The starting design is a 72-residue helical minibinder aimed at a bacterial 3-oxoacyl-ACP reductase, an enzyme of fatty acid synthesis. Every structure described here, and every gain, loss or tie, is a computational estimate rather than a measurement.

Target sequence: MTASHPRTALILGASRGLGLALVEEYLHRDWHVVATVRGETPAALSRLAAASEGRLRVERADIARGSDIDALRRTLDGIAFDLVFVNAGVMTQTRDANGATISDEEFAHVMATNVLGPMRVLEAFESLVPRSGTLSVMSSGLGSIENNVDGAWTVYRASKSALNQMLRSFANVRKGDPRAVLAIAPGWVRTDMGGADAALSVEESIPRVVDVIEAHRGKAGAHYVNYQGQILPW

Starting binder sequence: GIDFAELIKNNPEFREFYEAYRKFLEEAEGMDPSEFNMIEAEFQAEAQQAFRKNGLSSPGLAKEFLEYIAKQ

Predicted complex (target, then binder):
């Protein structure tokens, strides 16, 4: 067999923002995409699916729920994913939240959403990623302990540092694994829903993020990089 | 101190940052506070990384730069 296969991406958290924009960009690059949303499929994603000639499949899963991840994994069994990208993140209600002020409930919610959910997805889906594939999570430059000279955003920083640590552990326990495992700091990346603002339509941040992801294909182990491809200190 | 106007003038990365942050602030009216805070945090992270790349990691520098831009 000599015919090439189109590549396939699994993009979790695709209802808006970075996740939705990644779906659109990978479709533009002739990939097949499986995209997840927590609730109702947004109109923008439905329009992409309708225009995709079968290349976009939308599934429903809340990655904060382990049972949803398990069900999704069974539903997608048999598909090889050249990329798994987990787009998840919540901010604390106030930027000043810290150990003295944050509620137990909010702290648990931030950690479950920003850390546990993404890592459960990687554990569940890595068996569907071939040796040439890439596993990636949305991190943040605020997750860098070394770069933390200002101290603000205490709980959010902690959650992204924890994500980074679990990602490194995930990669490092898998000796000899050639797959790239990426913590992407997406930076400021906005999509212009509706496409009206010329300045945003000229800014092509999403192709840069995709270029960075694809430039790391085959580079074994954990990498912490921003949307410009700069190596971030952990 | 650092001359932020000259930095923006002479450095495409800082100029791109300036333009993006100005546009964010102009569009921010009525934005959900949680969404605003998330985007603001990412601007601060990127400013800190840009300064670090240029050998500048003084505490407060990224914040001062964002404040400078906000006043323009």
């Amino acid at each position: 067999m000599t015919a090439s296969h189109p590549r396939t991406a699994l993009i979790l958290g695709a209802s808006r923002g970075l996740g939705l924009a990644l779906v659109e960009e990978y479709l533009h690059r002739d990939w097949h995409v499986v995209a997840t949303v927590r609730g109702e499929t947004p109109a923008a994603l439905s329009r992409l699916a309708a225009a995709s000639e079968g290349r976009l499949r939308v599934e429903r899963a809340d990655i904060a729920r382990g049972s949803d991840i398990d069900a999704l994994r069974r539903t997608l069994d048999g598909i090889a994913f050249d990329l798994v990208f987990v787009n998840a993140g919540v901010m604390t209600q106030t930027r000043d939240a810290n150990g003295a002020t944050i509620s137990d409930e909010e702290f648990a919610h931030v950690m479950a959403t920003n850390v546990l959910g993404p890592m459960r997805v990687l554990e569940a889906f890595e068996s569907l990623v071939p040796r040439s594939g890439t596993l990636s999570v949305m991190s943040s430059g605020l997750g860098s302990i070394e770069n933390n000279v200002d101290g603000a955003w205490t709980v959010y920083r902690a959650s992204k540092s924890a994500l980074n640590q679990m990602l490194r552990s995930f990669a490092n326990v898998r000796k000899g694994d050639p797959r790239a495992v990426l913590a992407i700091a997406p930076g400021w990346v906005r999509t212009d829903m509706g496409g009206a603002d010329a300045a945003l339509s000229v800014e092509e941040s999403i192709p840069r993020v995709v270029d960075v992801i694809e430039a790391h294909r085959g580079k074994a182990g954990a990498h912490y990089v921003n949307y410009q491809g700069q190596i971030l200190p952990w | 101190g650092i001359d932020f106007a000259e930095l923006i003038k002479n450095n495409p990365e800082f100029r791109e940052f300036y333009e993006a942050y100005r546009k964010f602030l102009e569009e921010a009216e009525g934005m959900d506070p949680s969404e605003f805070n998330m985007i603001e945090a990412e601007f601060q992270a990127e400013a800190q990384q840009a300064f670090r790349k240029n050998g500048l990691s003084s505490p407060g520098l990224a914040k001062e730069f964002l404040e400078y831009i906000a006043k323009q």

In the model, the binder's third helix makes most of the contacts. Its A41 rests against the target's L142 and W153, its E42 hydrogen-bonds to the target's S140 and Y156, and its Q44 to the target's D150 and W153. Along the same helix, binder residues E35, E40 and R52 form salt bridges with target residues R16, R95 and E146, respectively. The second helix lies alongside, near the target's W188 and D197. Each round makes one mutation in the parent sequence, meaning the best design so far, and compares the two.

Is E46D predicted to improve recognition of the target? No, recognition is about the same. In the parent sequence, E46 on the binder's third helix lies against the target's G187 and Y227. Aspartate keeps the charge but is one carbon shorter, and it settles against the target's W188 instead. The exchange of neighbours appears to cost little, and the parent sequence stays.

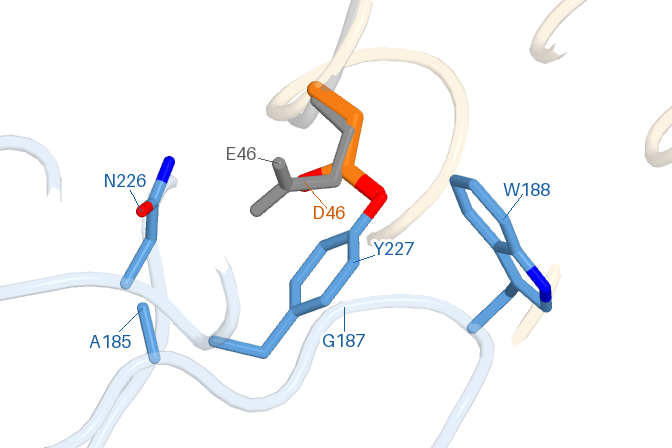
E46D, with the old side chain in gray, the new one in orange, and target residues including G187, W188 and Y227 in blue. These views use one predicted model apiece and draw its polar contacts as dashes; the text follows the consensus of the predictions, so the two can differ.

Does E13K reduce the binder's predicted affinity? No, affinity seems steady. E13, on the binder's second helix, only grazes the target's Q228 and Q230. Lysine reverses the charge and hydrogen-bonds to Q228, while the binder's E42 loses its bond to the target's Y156. A hydrogen bond at the edge of an interface competes with water, which may be why this one brings no net gain. The mutation is left behind.

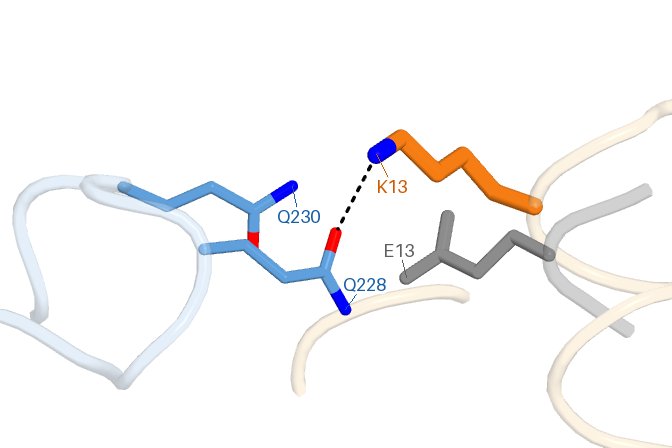
E13K beside the target's Q228 and Q230.

In which direction does A41E push predicted binding? Sharply downward. The methyl group of A41, on the third helix, sits against the target's L142 and W153. With glutamate there, the model cannot place the binder reliably, so there are no new contacts to interpret. A longer, charged side chain probably finds little room and poor solvation between these hydrophobic neighbours. Alanine stays.

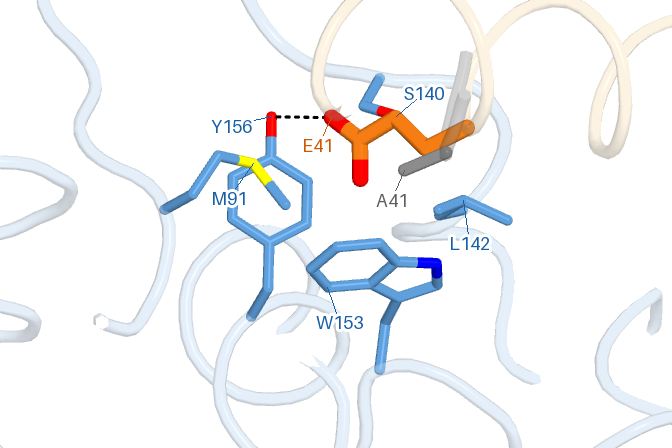
A41E among the target's M91, L142, W153 and Y156.

Is the E46F variant predicted to be an improvement on the parent sequence? No, the two are roughly equal. Where glutamate meets the target's G187 and Y227, the phenyl ring spreads across W188, Y227 and Q228. Elsewhere, the binder's M38 picks up the target's G89, and its E42 moves closer against the target's S140 while losing the bond to Y156. Aromatic neighbours would seem to suit phenylalanine, yet the wider contact earns nothing, and it is not kept.

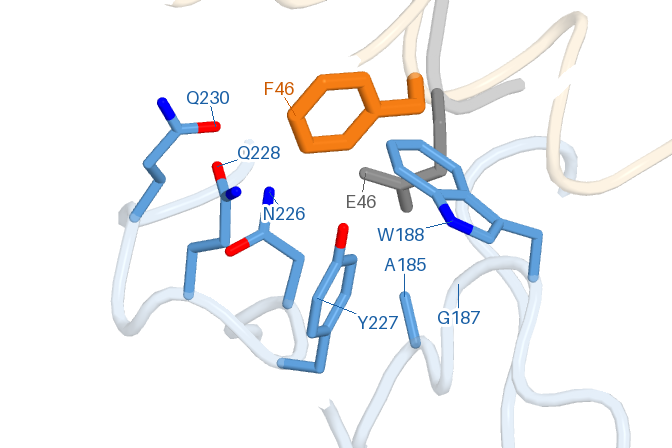
E46F with the target's G187, W188, Y227 and Q228.

How would E46Q change the binder's modelled engagement with the target? It leaves engagement about where it was. Glutamine has the shape of glutamate without the charge, and it keeps the contact with the target's Y227 while giving up G187. The binder's F24 replaces its A20 against the target's W188, its E35 hydrogen-bonds to the target's T191, and its E42 shifts as in the previous round. The charge at position 46 appears dispensable, and the parent sequence is unchanged.

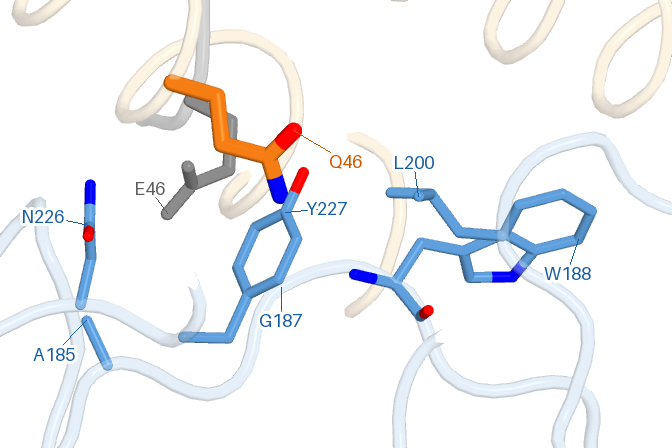
E46Q near the target's G187, W188, N226 and Y227.

Is E42L predicted to improve recognition of the target? No, recognition becomes much worse. E42, on the third helix, lies against the target's G187 and hydrogen-bonds to its S140 and Y156. Leucine can make neither bond, and the variant yields no trustworthy bound arrangement. Other variants lose the Y156 bond without harm, so the likelier cause is losing the S140 bond as well, or putting a branched, greasy group in a polar recess. Glutamate is retained.

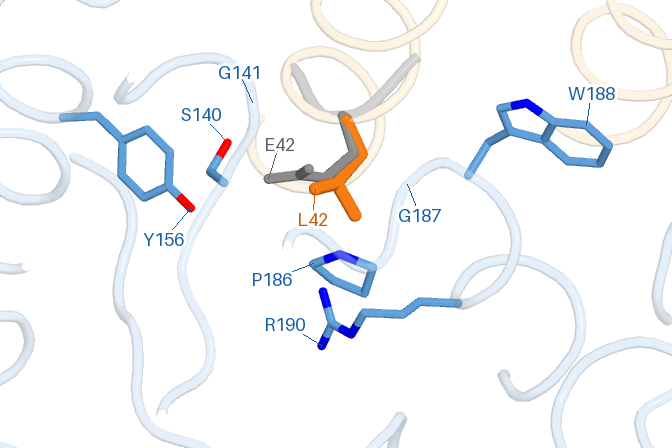
E42L with the target's S140, Y156, P186 and G187.

Does K23R reduce the binder's predicted affinity? No, affinity seems to hold. K23, on the second helix, lies along the target's D197 and forms a salt bridge with it. Arginine is also positive but only brushes that aspartate, and the binder's E42 again trades its bond to the target's Y156 for closer contact with S140. The D197 salt bridge evidently contributes little, though with nothing gained, lysine remains.

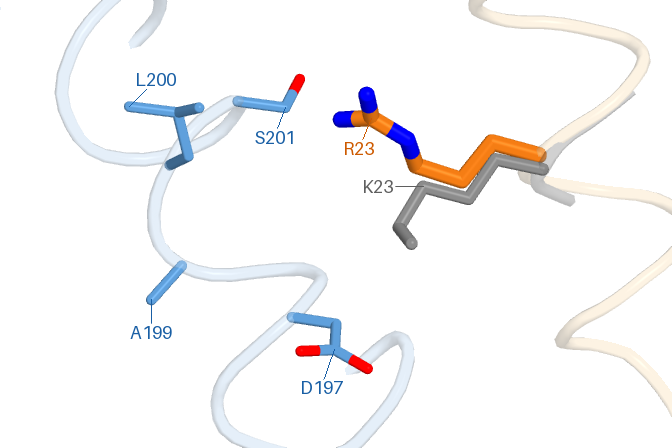
K23R beside the target's D197, A199 and L200.

In which direction does Q48E push predicted binding? Upward. Q48, on the third helix, makes only glancing contact with the target's N147, V149 and D150. Glutamate forms a salt bridge with the target's R157, although it also brings a negative charge close to D150. The binder's E42 nestles against the target's S140 and P186 while losing the Y156 bond, and its Q44 gains contact with the target's L142. The attraction to R157, perhaps helped by this closer fit, seems to outweigh the repulsion. Q48E joins the parent sequence.

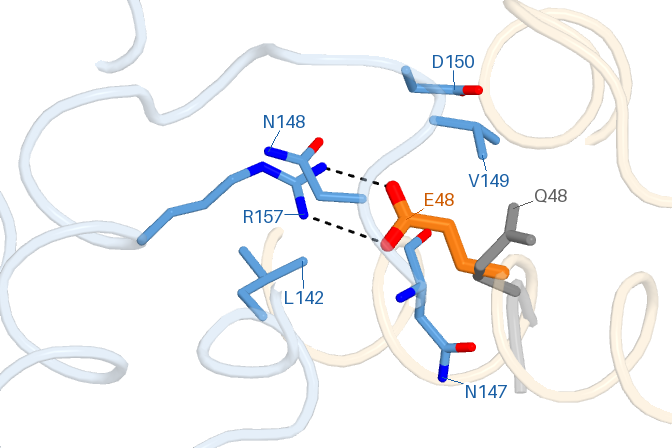
Q48E with the target's N147, V149, D150 and R157.

Is adding M38F predicted to improve on this new parent sequence? No, it comes out roughly level. M38, early in the third helix, touches the target's M91 and Y156, and phenylalanine keeps both while adding G89 and V90. The binder also gains a salt bridge from E27 to the target's R190, a contact from I39 to the target's W188, and a hydrogen bond from E42 to the backbone of the target's G141. The site seems to accept either hydrophobic side chain, but the contacts do not explain why these additions bring no benefit. Methionine stays.

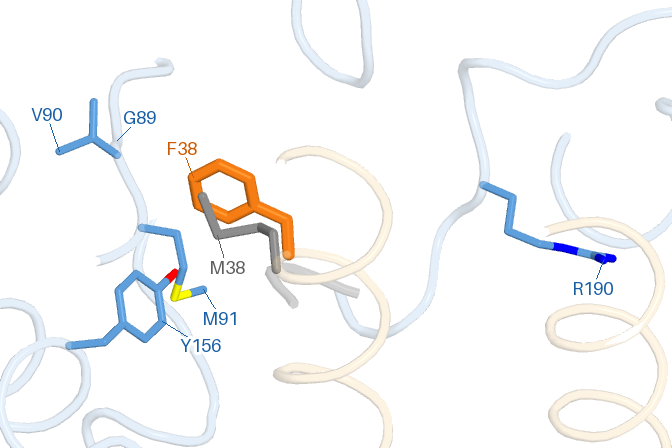
M38F against the target's G89, V90, M91 and Y156.

How would E13S change modelled engagement with the target? Engagement is essentially unchanged. The binder's E13 now just skims the target's Q230, and the shorter serine makes no lasting contact, while the binder's F17 comes to rest on the target's W188. With negative, positive and small neutral side chains all faring alike, position 13 looks peripheral. The mutation is not carried forward.

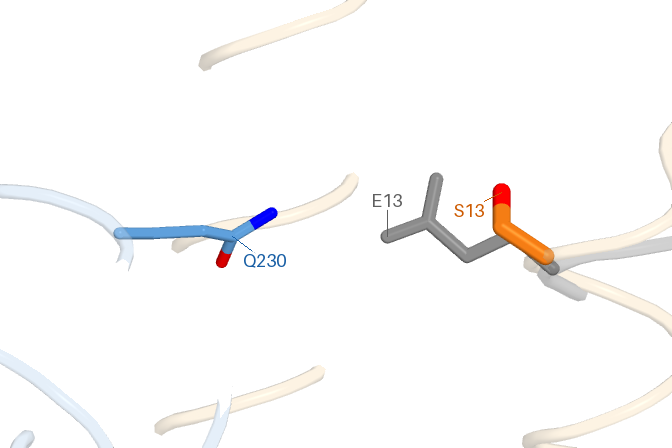
E13S near the target's Q230.

Is E46A predicted to improve recognition of the target? No, recognition is little affected. In the current parent sequence, E46 touches the target's G187, W188 and Y227, and alanine retains only W188. Meanwhile the binder's F17, N37 and E42 gain contacts with the target's W188, R95 and G141 backbone, respectively. Since aspartate, phenylalanine, glutamine and alanine all tie with glutamate, this position seems to demand no particular size or charge. The parent sequence stands.

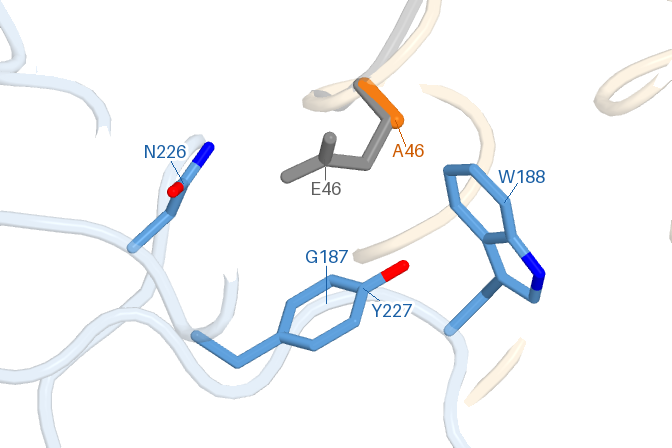
E46A with the target's G187, W188, N226 and Y227.

Does A41I reduce the binder's predicted affinity? Yes, affinity seems to fall. Isoleucine keeps alanine's contacts with the target's L142 and W153 and also reaches M91 and Y156, so touching more of the target is no guarantee of a better fit. Both larger replacements at position 41 lose ground, which suggests that space is tight, and glutamate's heavier loss may reflect the added cost of burying a charge. Alanine is kept.

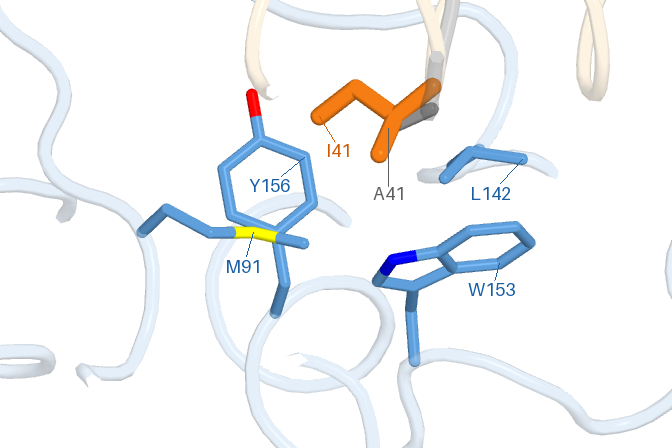
A41I among the target's M91, L142, W153 and Y156.

In which direction does E35D push predicted binding? It pushes it up. E35, near the start of the third helix, pairs with the target's R16 in the starting design but has no stable partner in the current parent sequence. Aspartate restores that salt bridge, perhaps because its shorter, less flexible side chain holds the charge in place. The binder's I39 also gains the target's W188, and its E46 exchanges contact with the target's G187 for a hydrogen bond to N226. E35D is carried forward alongside Q48E.

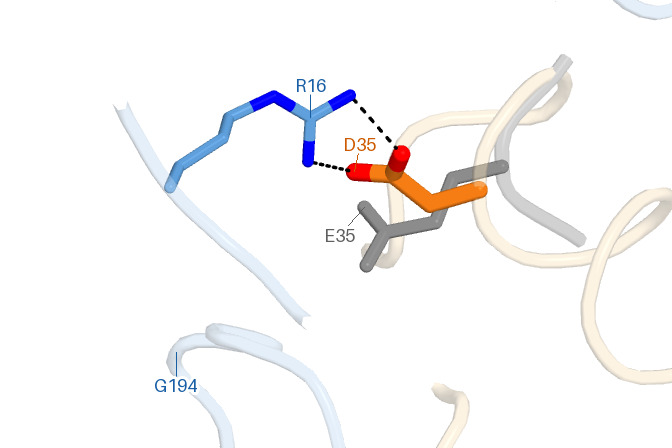
E35D with the target's R16 and G194.

Would the S57A variant be predicted to beat the parent sequence? No, they are about even. S57 sits in the binder's loop after the third helix and only lightly touches the target's V149, as does alanine, so the hydroxyl appears to offer the interface little. The bond from the binder's E46 to the target's N226 disappears without evident cost, in keeping with the tolerance at that position. Serine remains.

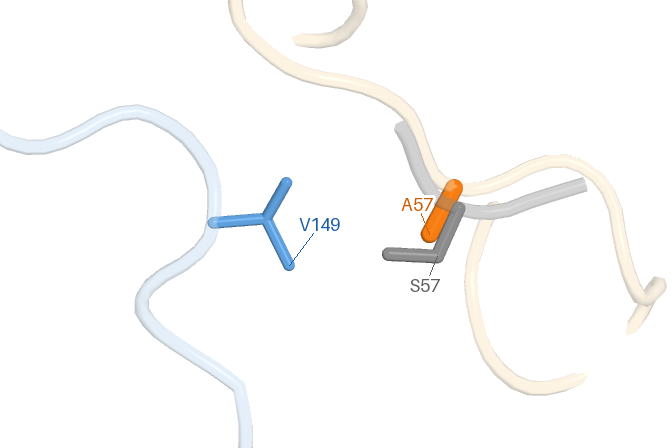
S57A beside the target's V149.

How would Q44L change modelled engagement with the target? It weakens engagement. Q44, on the third helix, leans on the target's L142 and hydrogen-bonds to its D150. Leucine still touches both but cannot make the bond, and a nonpolar group against a carboxylate is probably a poor exchange. The binder's E48 gains a hydrogen bond to the backbone of the target's D150, but its E40 loses the target's W153 and its E46 loses the bond to N226. Glutamine stays.

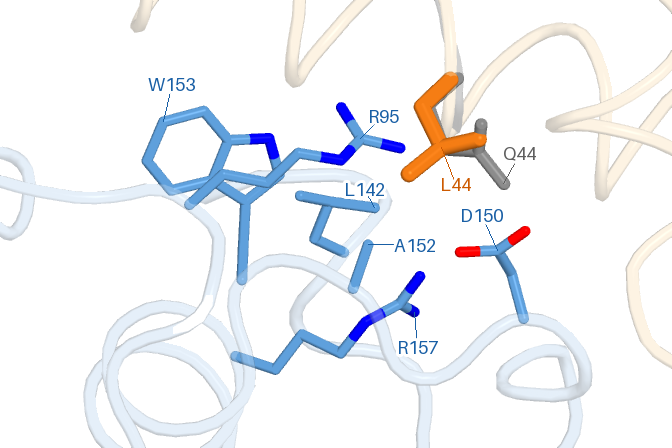
Q44L with the target's L142, D150, W153 and R157.

The best design overall is Q48E+E35D. It is predicted to bind far better than the starting design, and its interface is modelled with confidence.

Final binder sequence: GIDFAELIKNNPEFREFYEAYRKFLEEAEGMDPSDFNMIEAEFQAEAEQAFRKNGLSSPGLAKEFLEYIAKQ

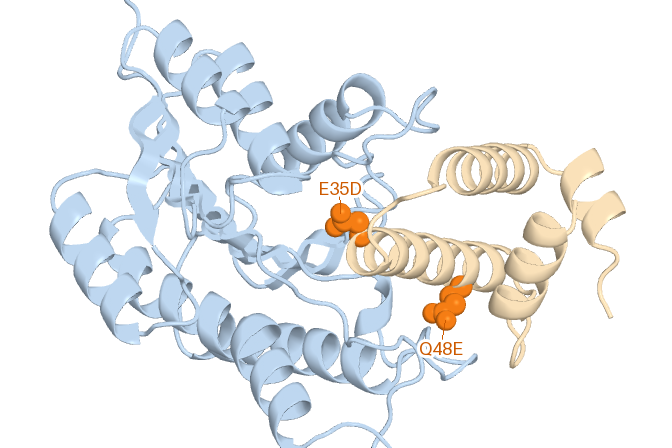
The final complex, with the target in pale blue, the binder in pale orange, and the side chains changed by Q48E+E35D as orange spheres.

For this target, the predictions favor a binder whose third helix combines a close central fit with well-placed acids. Binder position 41 does best as a small alanine against the target's L142 and W153. Position 42 favors glutamate, hydrogen-bonded to the target's S140, and position 44 favors glutamine, bonded to the target's D150. On either side, aspartate at 35 and glutamate at 48 pair with the target's R16 and R157.

The final model also holds hydrophobic binder side chains against the target's W188 and M193, salt bridges from the binder's E40 and R52, and backbone hydrogen bonds from binder residues 60 to 63 to the target's D150, though no round mutates these positions. Binder positions 13, 23, 38, 46 and 57 accept the substitutions tried without predicted gain. The predictions argue against bulk or charge at 41, against leucine in place of the polar side chains at 42 and 44, and against judging a mutation by how much of the target it touches.